The target is the sulfurtransferase-like selenium metabolism protein YedF, from bacteria.

Target sequence: MSLESTIMDSGTILVFTRNGLGEGPAELQQKLAVKFLQLNLEAGTLPAKILFYTDGVKLACDGSPVIDQLRAMSARGVELILCSTCLDYYALREQVQVGIVGGMPDIIEALAHAQKVISL

Starting minibinder sequence: QSMNLTPEEREVERLQAERKALYRKIRRDAEERGEPMAEMSEEDMAEEAAFNRRNRAFNKRARAAELRRQMGLQ

Every structure and effect described here comes from computer prediction, not from measurement.

The first mutant is R27M/E66D, and predicted affinity falls. In the starting binder, Arg27 on helix 1 forms a salt bridge with target Glu94, and Glu66 on helix 2 forms one with target Arg76. Methionine removes a charge, while aspartate keeps one on a shorter arm, so both pairings could suffer. The mutant cannot be placed reliably on the target, and neither substitution can be singled out. The starting design remains the incumbent, the best so far.

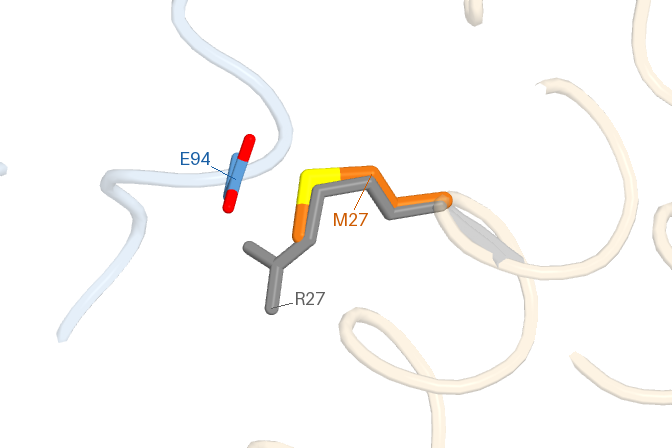
R27M laid onto the earlier pose near target Glu94, with the old side chain gray, the new one orange and the target blue. Each close-up shows one of several predicted models, with close polar atoms joined by dashes; only those that persist from model to model count as bonds in the text.

Q16R/R27K is predicted to be damaging and is dropped. Binder Gln16, on helix 1, rests against target Arg71, so an arginine here would bring like charges together. Lysine at binder position 27 stays positive but has less reach toward target Glu94. Both explanations are tentative, since the mutant's binding geometry is uncertain.

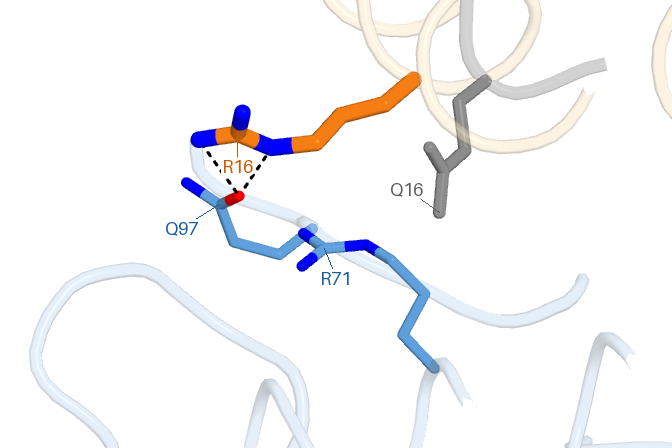
Q16R with target Arg71 and Gln97.

With R63F, predicted affinity falls sharply. The incumbent's Arg63, on helix 2, lies against target Leu46 and Gly77 and hydrogen-bonds to the Leu46 backbone. No dependable arrangement emerges for the mutant, but this substitution stands alone and so accounts for the loss. A rigid aromatic ring probably suits this stretch of target backbone less well than a flexible, polar side chain.

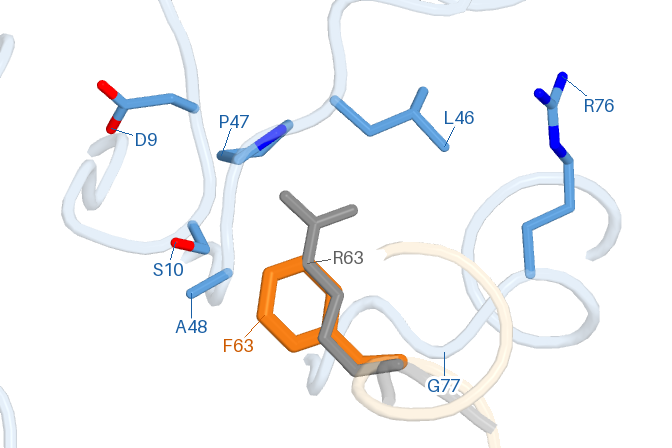
R63F laid onto the earlier pose, near target Leu46, Arg76 and Gly77.

E48K/N59L is predicted to be severely damaging. On the incumbent's helix 2, Glu48 makes a salt bridge with target Arg93 and touches target Val101, while Asn59 meets target Glu79. Lysine would turn an attraction into a repulsion, and leucine would put a nonpolar group beside a carboxylate. Either could matter, but the mutant's contacts cannot be read with confidence. The starting design stays.

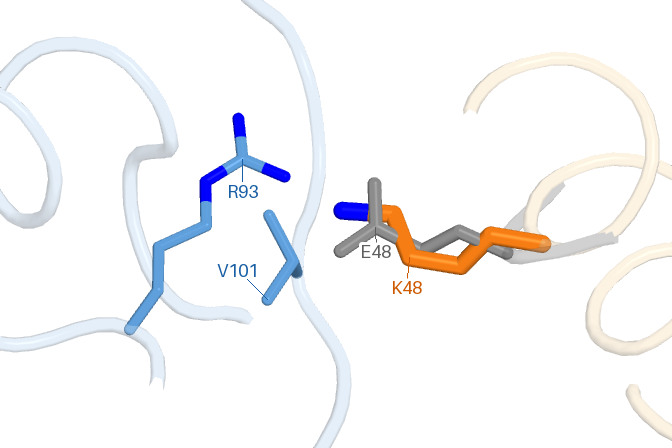
E48K laid onto the earlier pose, with target Arg93 and Val101.

E42D/E47A brings a large rise in predicted affinity and becomes the incumbent. Neither helix 2 position holds a steady contact with the target, before or after, so direct contacts do not explain the gain. Elsewhere, binder Ala38 now meets target Asp88, and binder Arg56 gains salt bridges to target Glu79 and Asp106, although binder Arg63 loses its hydrogen bond to target Leu46. Alanine favors helices and here removes a negative charge, so the binder may settle differently, but the credit belongs to the pair.

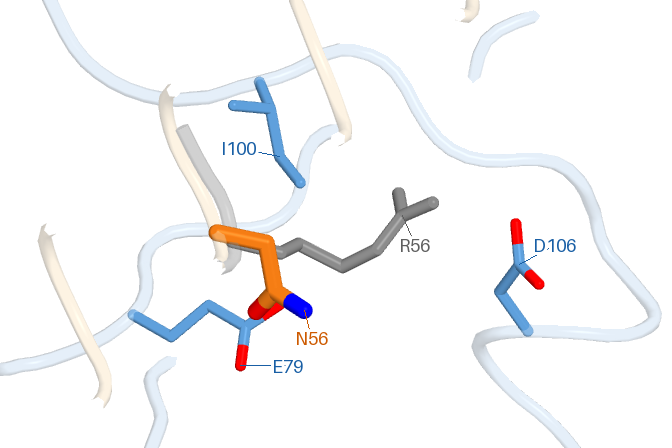
R56N with target Glu79, Ile100 and Asp106.



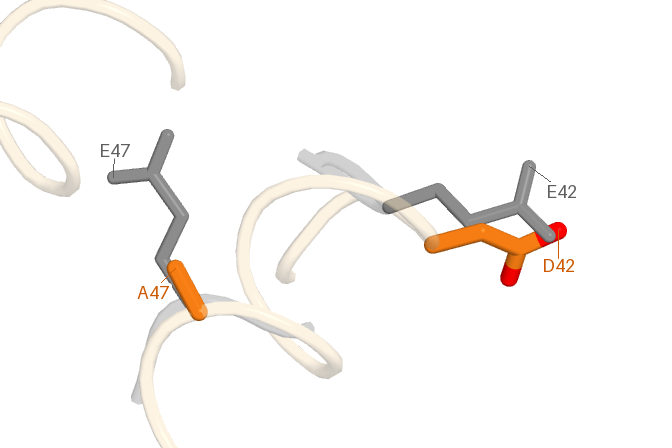
E42D/E47A, with no target residue close enough to be drawn.

That gain is judged against the starting design, as is the mutant that immediately precedes it, R56N, for which predicted affinity falls. In the starting binder, Arg56 on helix 2 lies along target Glu79 and Ile100. Asparagine is shorter and neutral, so it plausibly gives up both reach and attraction to the nearby acids, though its placement is unresolved. R56N is not carried forward.

Adding N59Y to the E42D/E47A incumbent makes predicted affinity fall steeply. Binder Asn59 now sits against target Gly77, which has no side chain, so it is approaching the target's backbone. There may be too little room for a tyrosine ring, although the mutant gives no trustworthy complex in which to check.

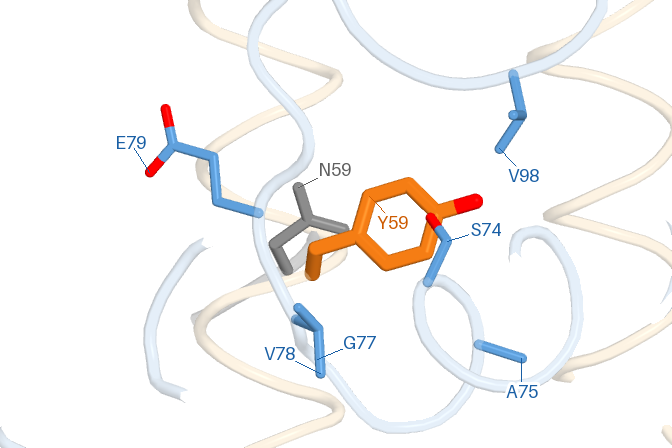
N59Y laid onto the earlier pose, near target Ser74, Gly77 and Glu79.

N55Q is predicted to be advantageous, and the incumbent becomes E42D/E47A/N55Q. This helix 2 residue leans on target Ile100 both before and after. Glutamine keeps the amide and adds a methylene, which may fit more comfortably against the nonpolar isoleucine. Over on helix 1, binder Gln16 gains contact with target Gln97 and gives up a hydrogen bond to target Arg71, so part of the benefit may be indirect.

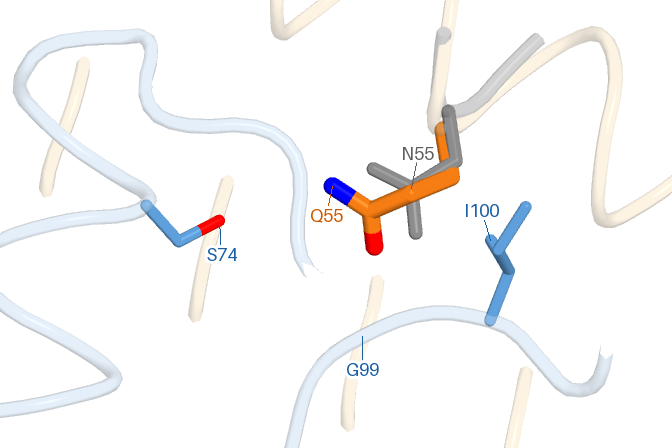
N55Q with target Ser74, Gly99 and Ile100.

For R24E/E48F, the fall in predicted affinity is large. Binder Arg24, on helix 1, only grazes target Glu94, and its replacement makes no lasting contact. Binder Phe48 still touches target Val101 but cannot keep the salt bridge to target Arg93, and binder Tyr23 loses contact with target Glu94. The missing bridge is a likely cause, as with E48K, though a new negative charge near Glu94 could also contribute.

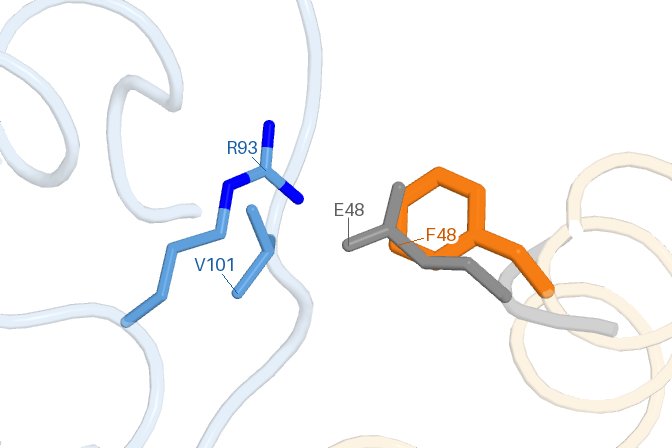
E48F with target Arg93 and Val101.

Q16R/E66W is predicted to be tolerated, with no clear gain, so the incumbent stays. Binder Gln16 touches target Arg71 and hydrogen-bonds to target Gln97, whereas Arg16 just brings its charge close to Arg71. Binder Trp66 gives up the salt bridge to target Arg76 but spreads across target Gly44, Leu46 and Arg76, while binder Gln70 loses its hydrogen bond to Gly44. The broad ring may offset these losses, but the separate effects are unknown.

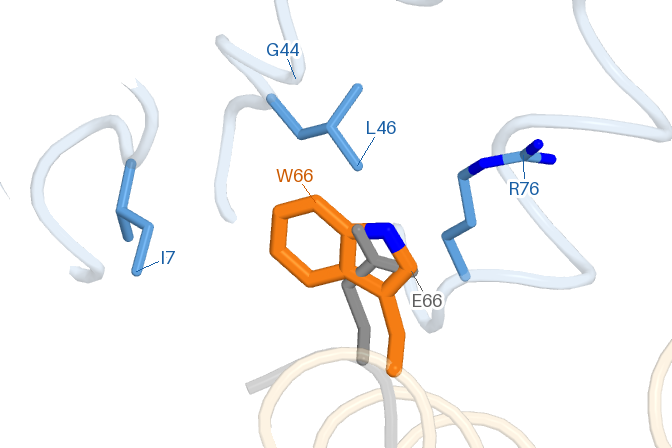
E66W with target Ile7, Gly44, Leu46 and Arg76.

Predicted affinity falls with N52R/R63Q. On helix 2, binder Arg52 preserves the asparagine's contact with target Ile100 and its hydrogen bond to the backbone of target Val101. Binder Gln63 likewise stays against target Gly77. The contacts therefore do not explain the loss, a reminder that keeping the same partners need not mean an equally favorable interface.

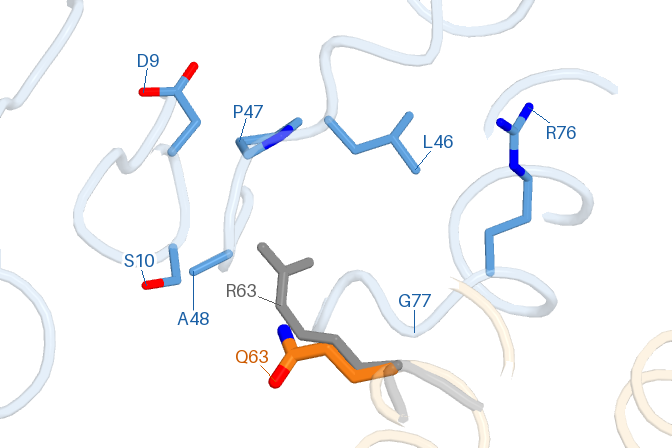
R63Q near target Leu46, Arg76 and Gly77.

N59Q leaves predicted affinity essentially unchanged and is not adopted. The incumbent's Asn59 only brushes target Ser74, Gly77, Val78 and Glu79. Glutamine reaches farther, hydrogen-bonding to both the side chain and backbone of Ser74 and resting on Glu79, but binder Arg56 loses its packing against Glu79. This looks like an even trade. Set beside N59Y, it suggests that the position accepts a flexible amide much more readily than a bulky ring.

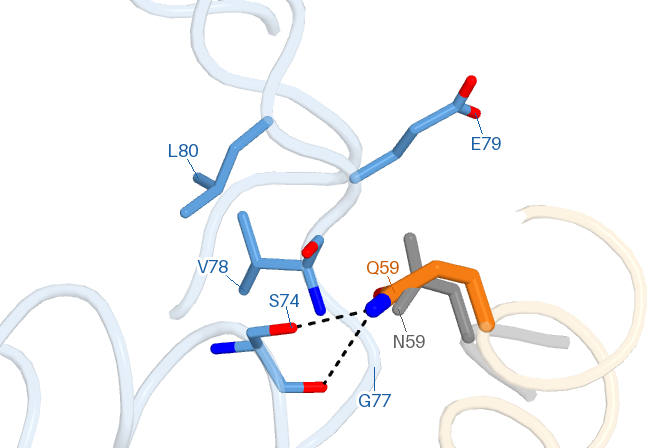
N59Q near target Ser74, Gly77 and Glu79.

N52F/R63V is predicted to be strongly damaging. Phenylalanine has no polar side-chain group with which to replace binder Asn52 at the backbone of target Val101. Valine is short, branched and less suited to a helix, so it may be a poor stand-in for binder Arg63 beside target Gly77. The mutant finds no convincing placement, and the blame cannot be divided.

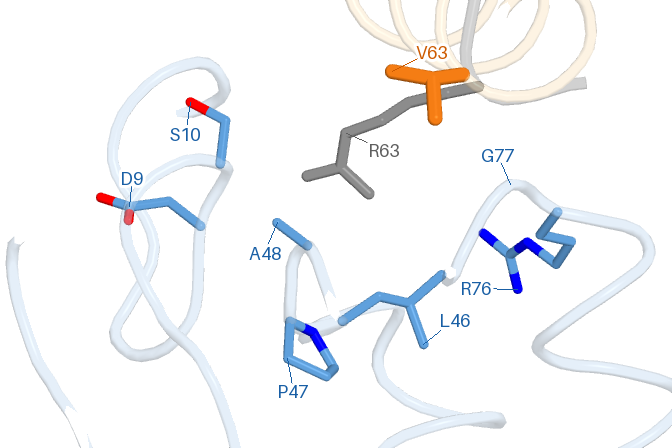
R63V near target Leu46, Arg76 and Gly77.

With F51T/F58Y, predicted affinity holds about level, and the incumbent is retained. Both positions are on helix 2. Binder Phe51 skims target Gly99 and Ile100, a marginal contact that threonine loses. Binder Tyr58 keeps the ring against target Ala75 and adds a hydrogen bond to its backbone. Helix 1 contacts also shift: binder Leu5 and Glu9 reach target Arg71 as binder Gln16 leaves it. Gains and losses may roughly cancel.

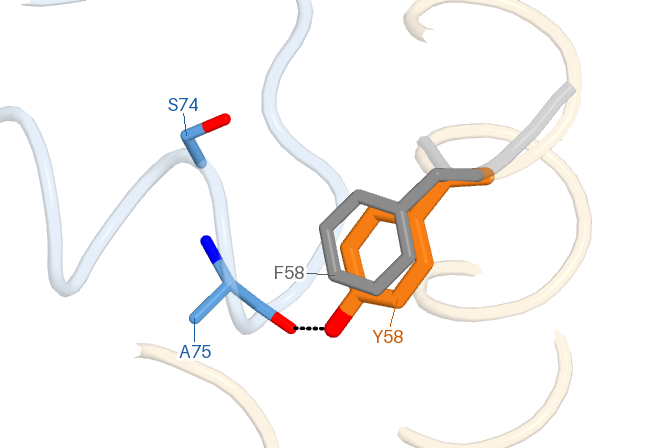
F58Y with target Ser74 and Ala75.

A62Y lowers predicted affinity. Binder Ala62, on helix 2, lies at the edge of contact with the target segment from Ser74 to Gly77, and the much larger tyrosine gains no firmer hold. Meanwhile, binder Glu8 loses target Ala75, and binder Val12 loses target Arg71 and Ser74. The added bulk seems to ease helix 1 away from the target.

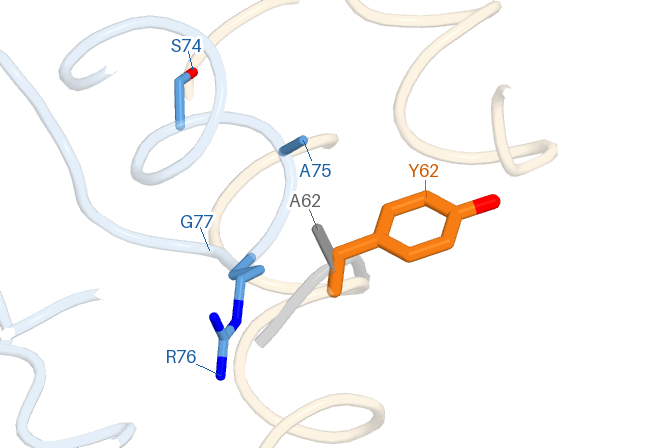
A62Y with target Ser74, Ala75, Arg76 and Gly77.

R19F/E48D produces a steep fall in predicted affinity. The incumbent's Arg19, on helix 1, lies across target Val96 and Val98 and hydrogen-bonds to the backbone of target Gly99. Phenylalanine touches target Val96 and Val101 but cannot make that bond. Binder Asp48 keeps its charge yet loses steady contact with target Arg93 and Val101, which suggests that length matters too. New hydrogen bonds from binder Gln16 and Lys20 to the target loop around Gln97 do not rescue the pair.

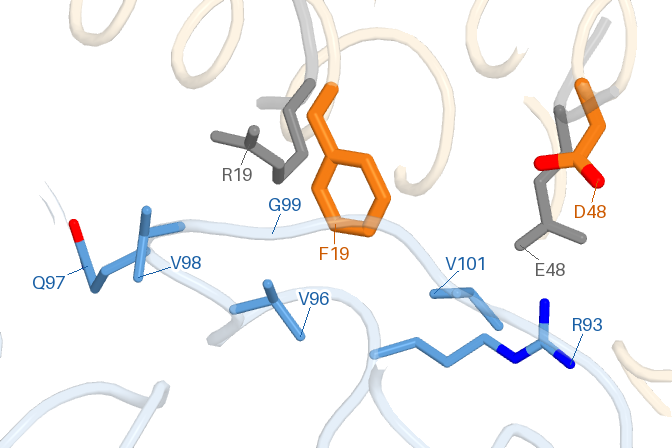
R19F/E48D near target Arg93, Val96, Val98, Gly99 and Val101.

E9R/A62S is predicted to be highly damaging. In the incumbent, Glu9 on helix 1 and Ala62 on helix 2 make only glancing contacts around target Ala75. The mutant docks differently, with binder Arg9 forming a salt bridge to target Asp106 and binder Ser62 making no stable contact. The new charge may encourage the rearrangement, though it is not tested alone. An attractive new salt bridge can evidently belong to a much poorer predicted interface.

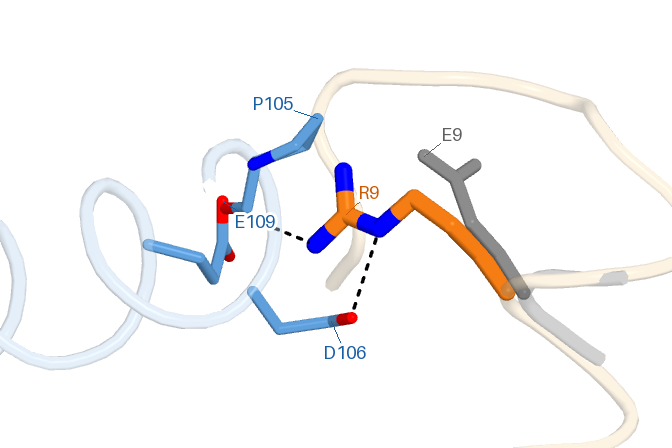
E9R, with the old binder laid onto the new pose, near target Pro105, Asp106 and Glu109.

The best design overall is E42D/E47A/N55Q, with predicted affinity far above that of the start and a confidently modelled interface.

Final sequence: QSMNLTPEEREVERLQAERKALYRKIRRDAEERGEPMAEMSDEDMAAEAAFNRRQRAFNKRARAAELRRQMGLQ

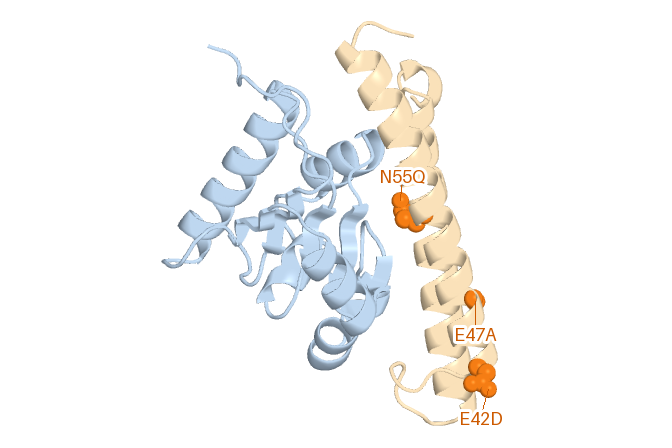
The final complex, with the target pale blue, the binder pale orange and the E42D/E47A/N55Q side chains as orange spheres.

The predictions favor a binder that covers the target loop from Val96 to Val101 with side chains combining a packing surface and a polar tip. Binder Arg19 and Asn52 hydrogen-bond to that loop's backbone, binder Gln16 engages target Gln97, and glutamine is preferred to asparagine at binder position 55, against target Ile100. Around this patch, long charged side chains meet their opposites: binder Arg27 pairs with target Glu94, binder Glu48 with target Arg93, and binder Arg56 with target Glu79 and Asp106. Of these charged positions, only 56 is tested alone.

Binder Val12 and Phe58 supply nonpolar contact at target Ala75, and binder Glu66 pairs with target Arg76. Tyrosine at 58 and tryptophan at 66 are tolerated within their respective double mutants. Away from the interface, binder Asp42 and Ala47 are favored together.

The predictions argue against aromatic rings at binder positions 59, 62 and 63, which face the target around Gly77 and are better served by an amide, an alanine and an arginine, respectively. With less certainty, because the substitutions come in pairs, they also discourage shortening, neutralizing or reversing the charge of binder Glu48, and replacing binder Arg19 or Asn52 with side chains that cannot hydrogen-bond.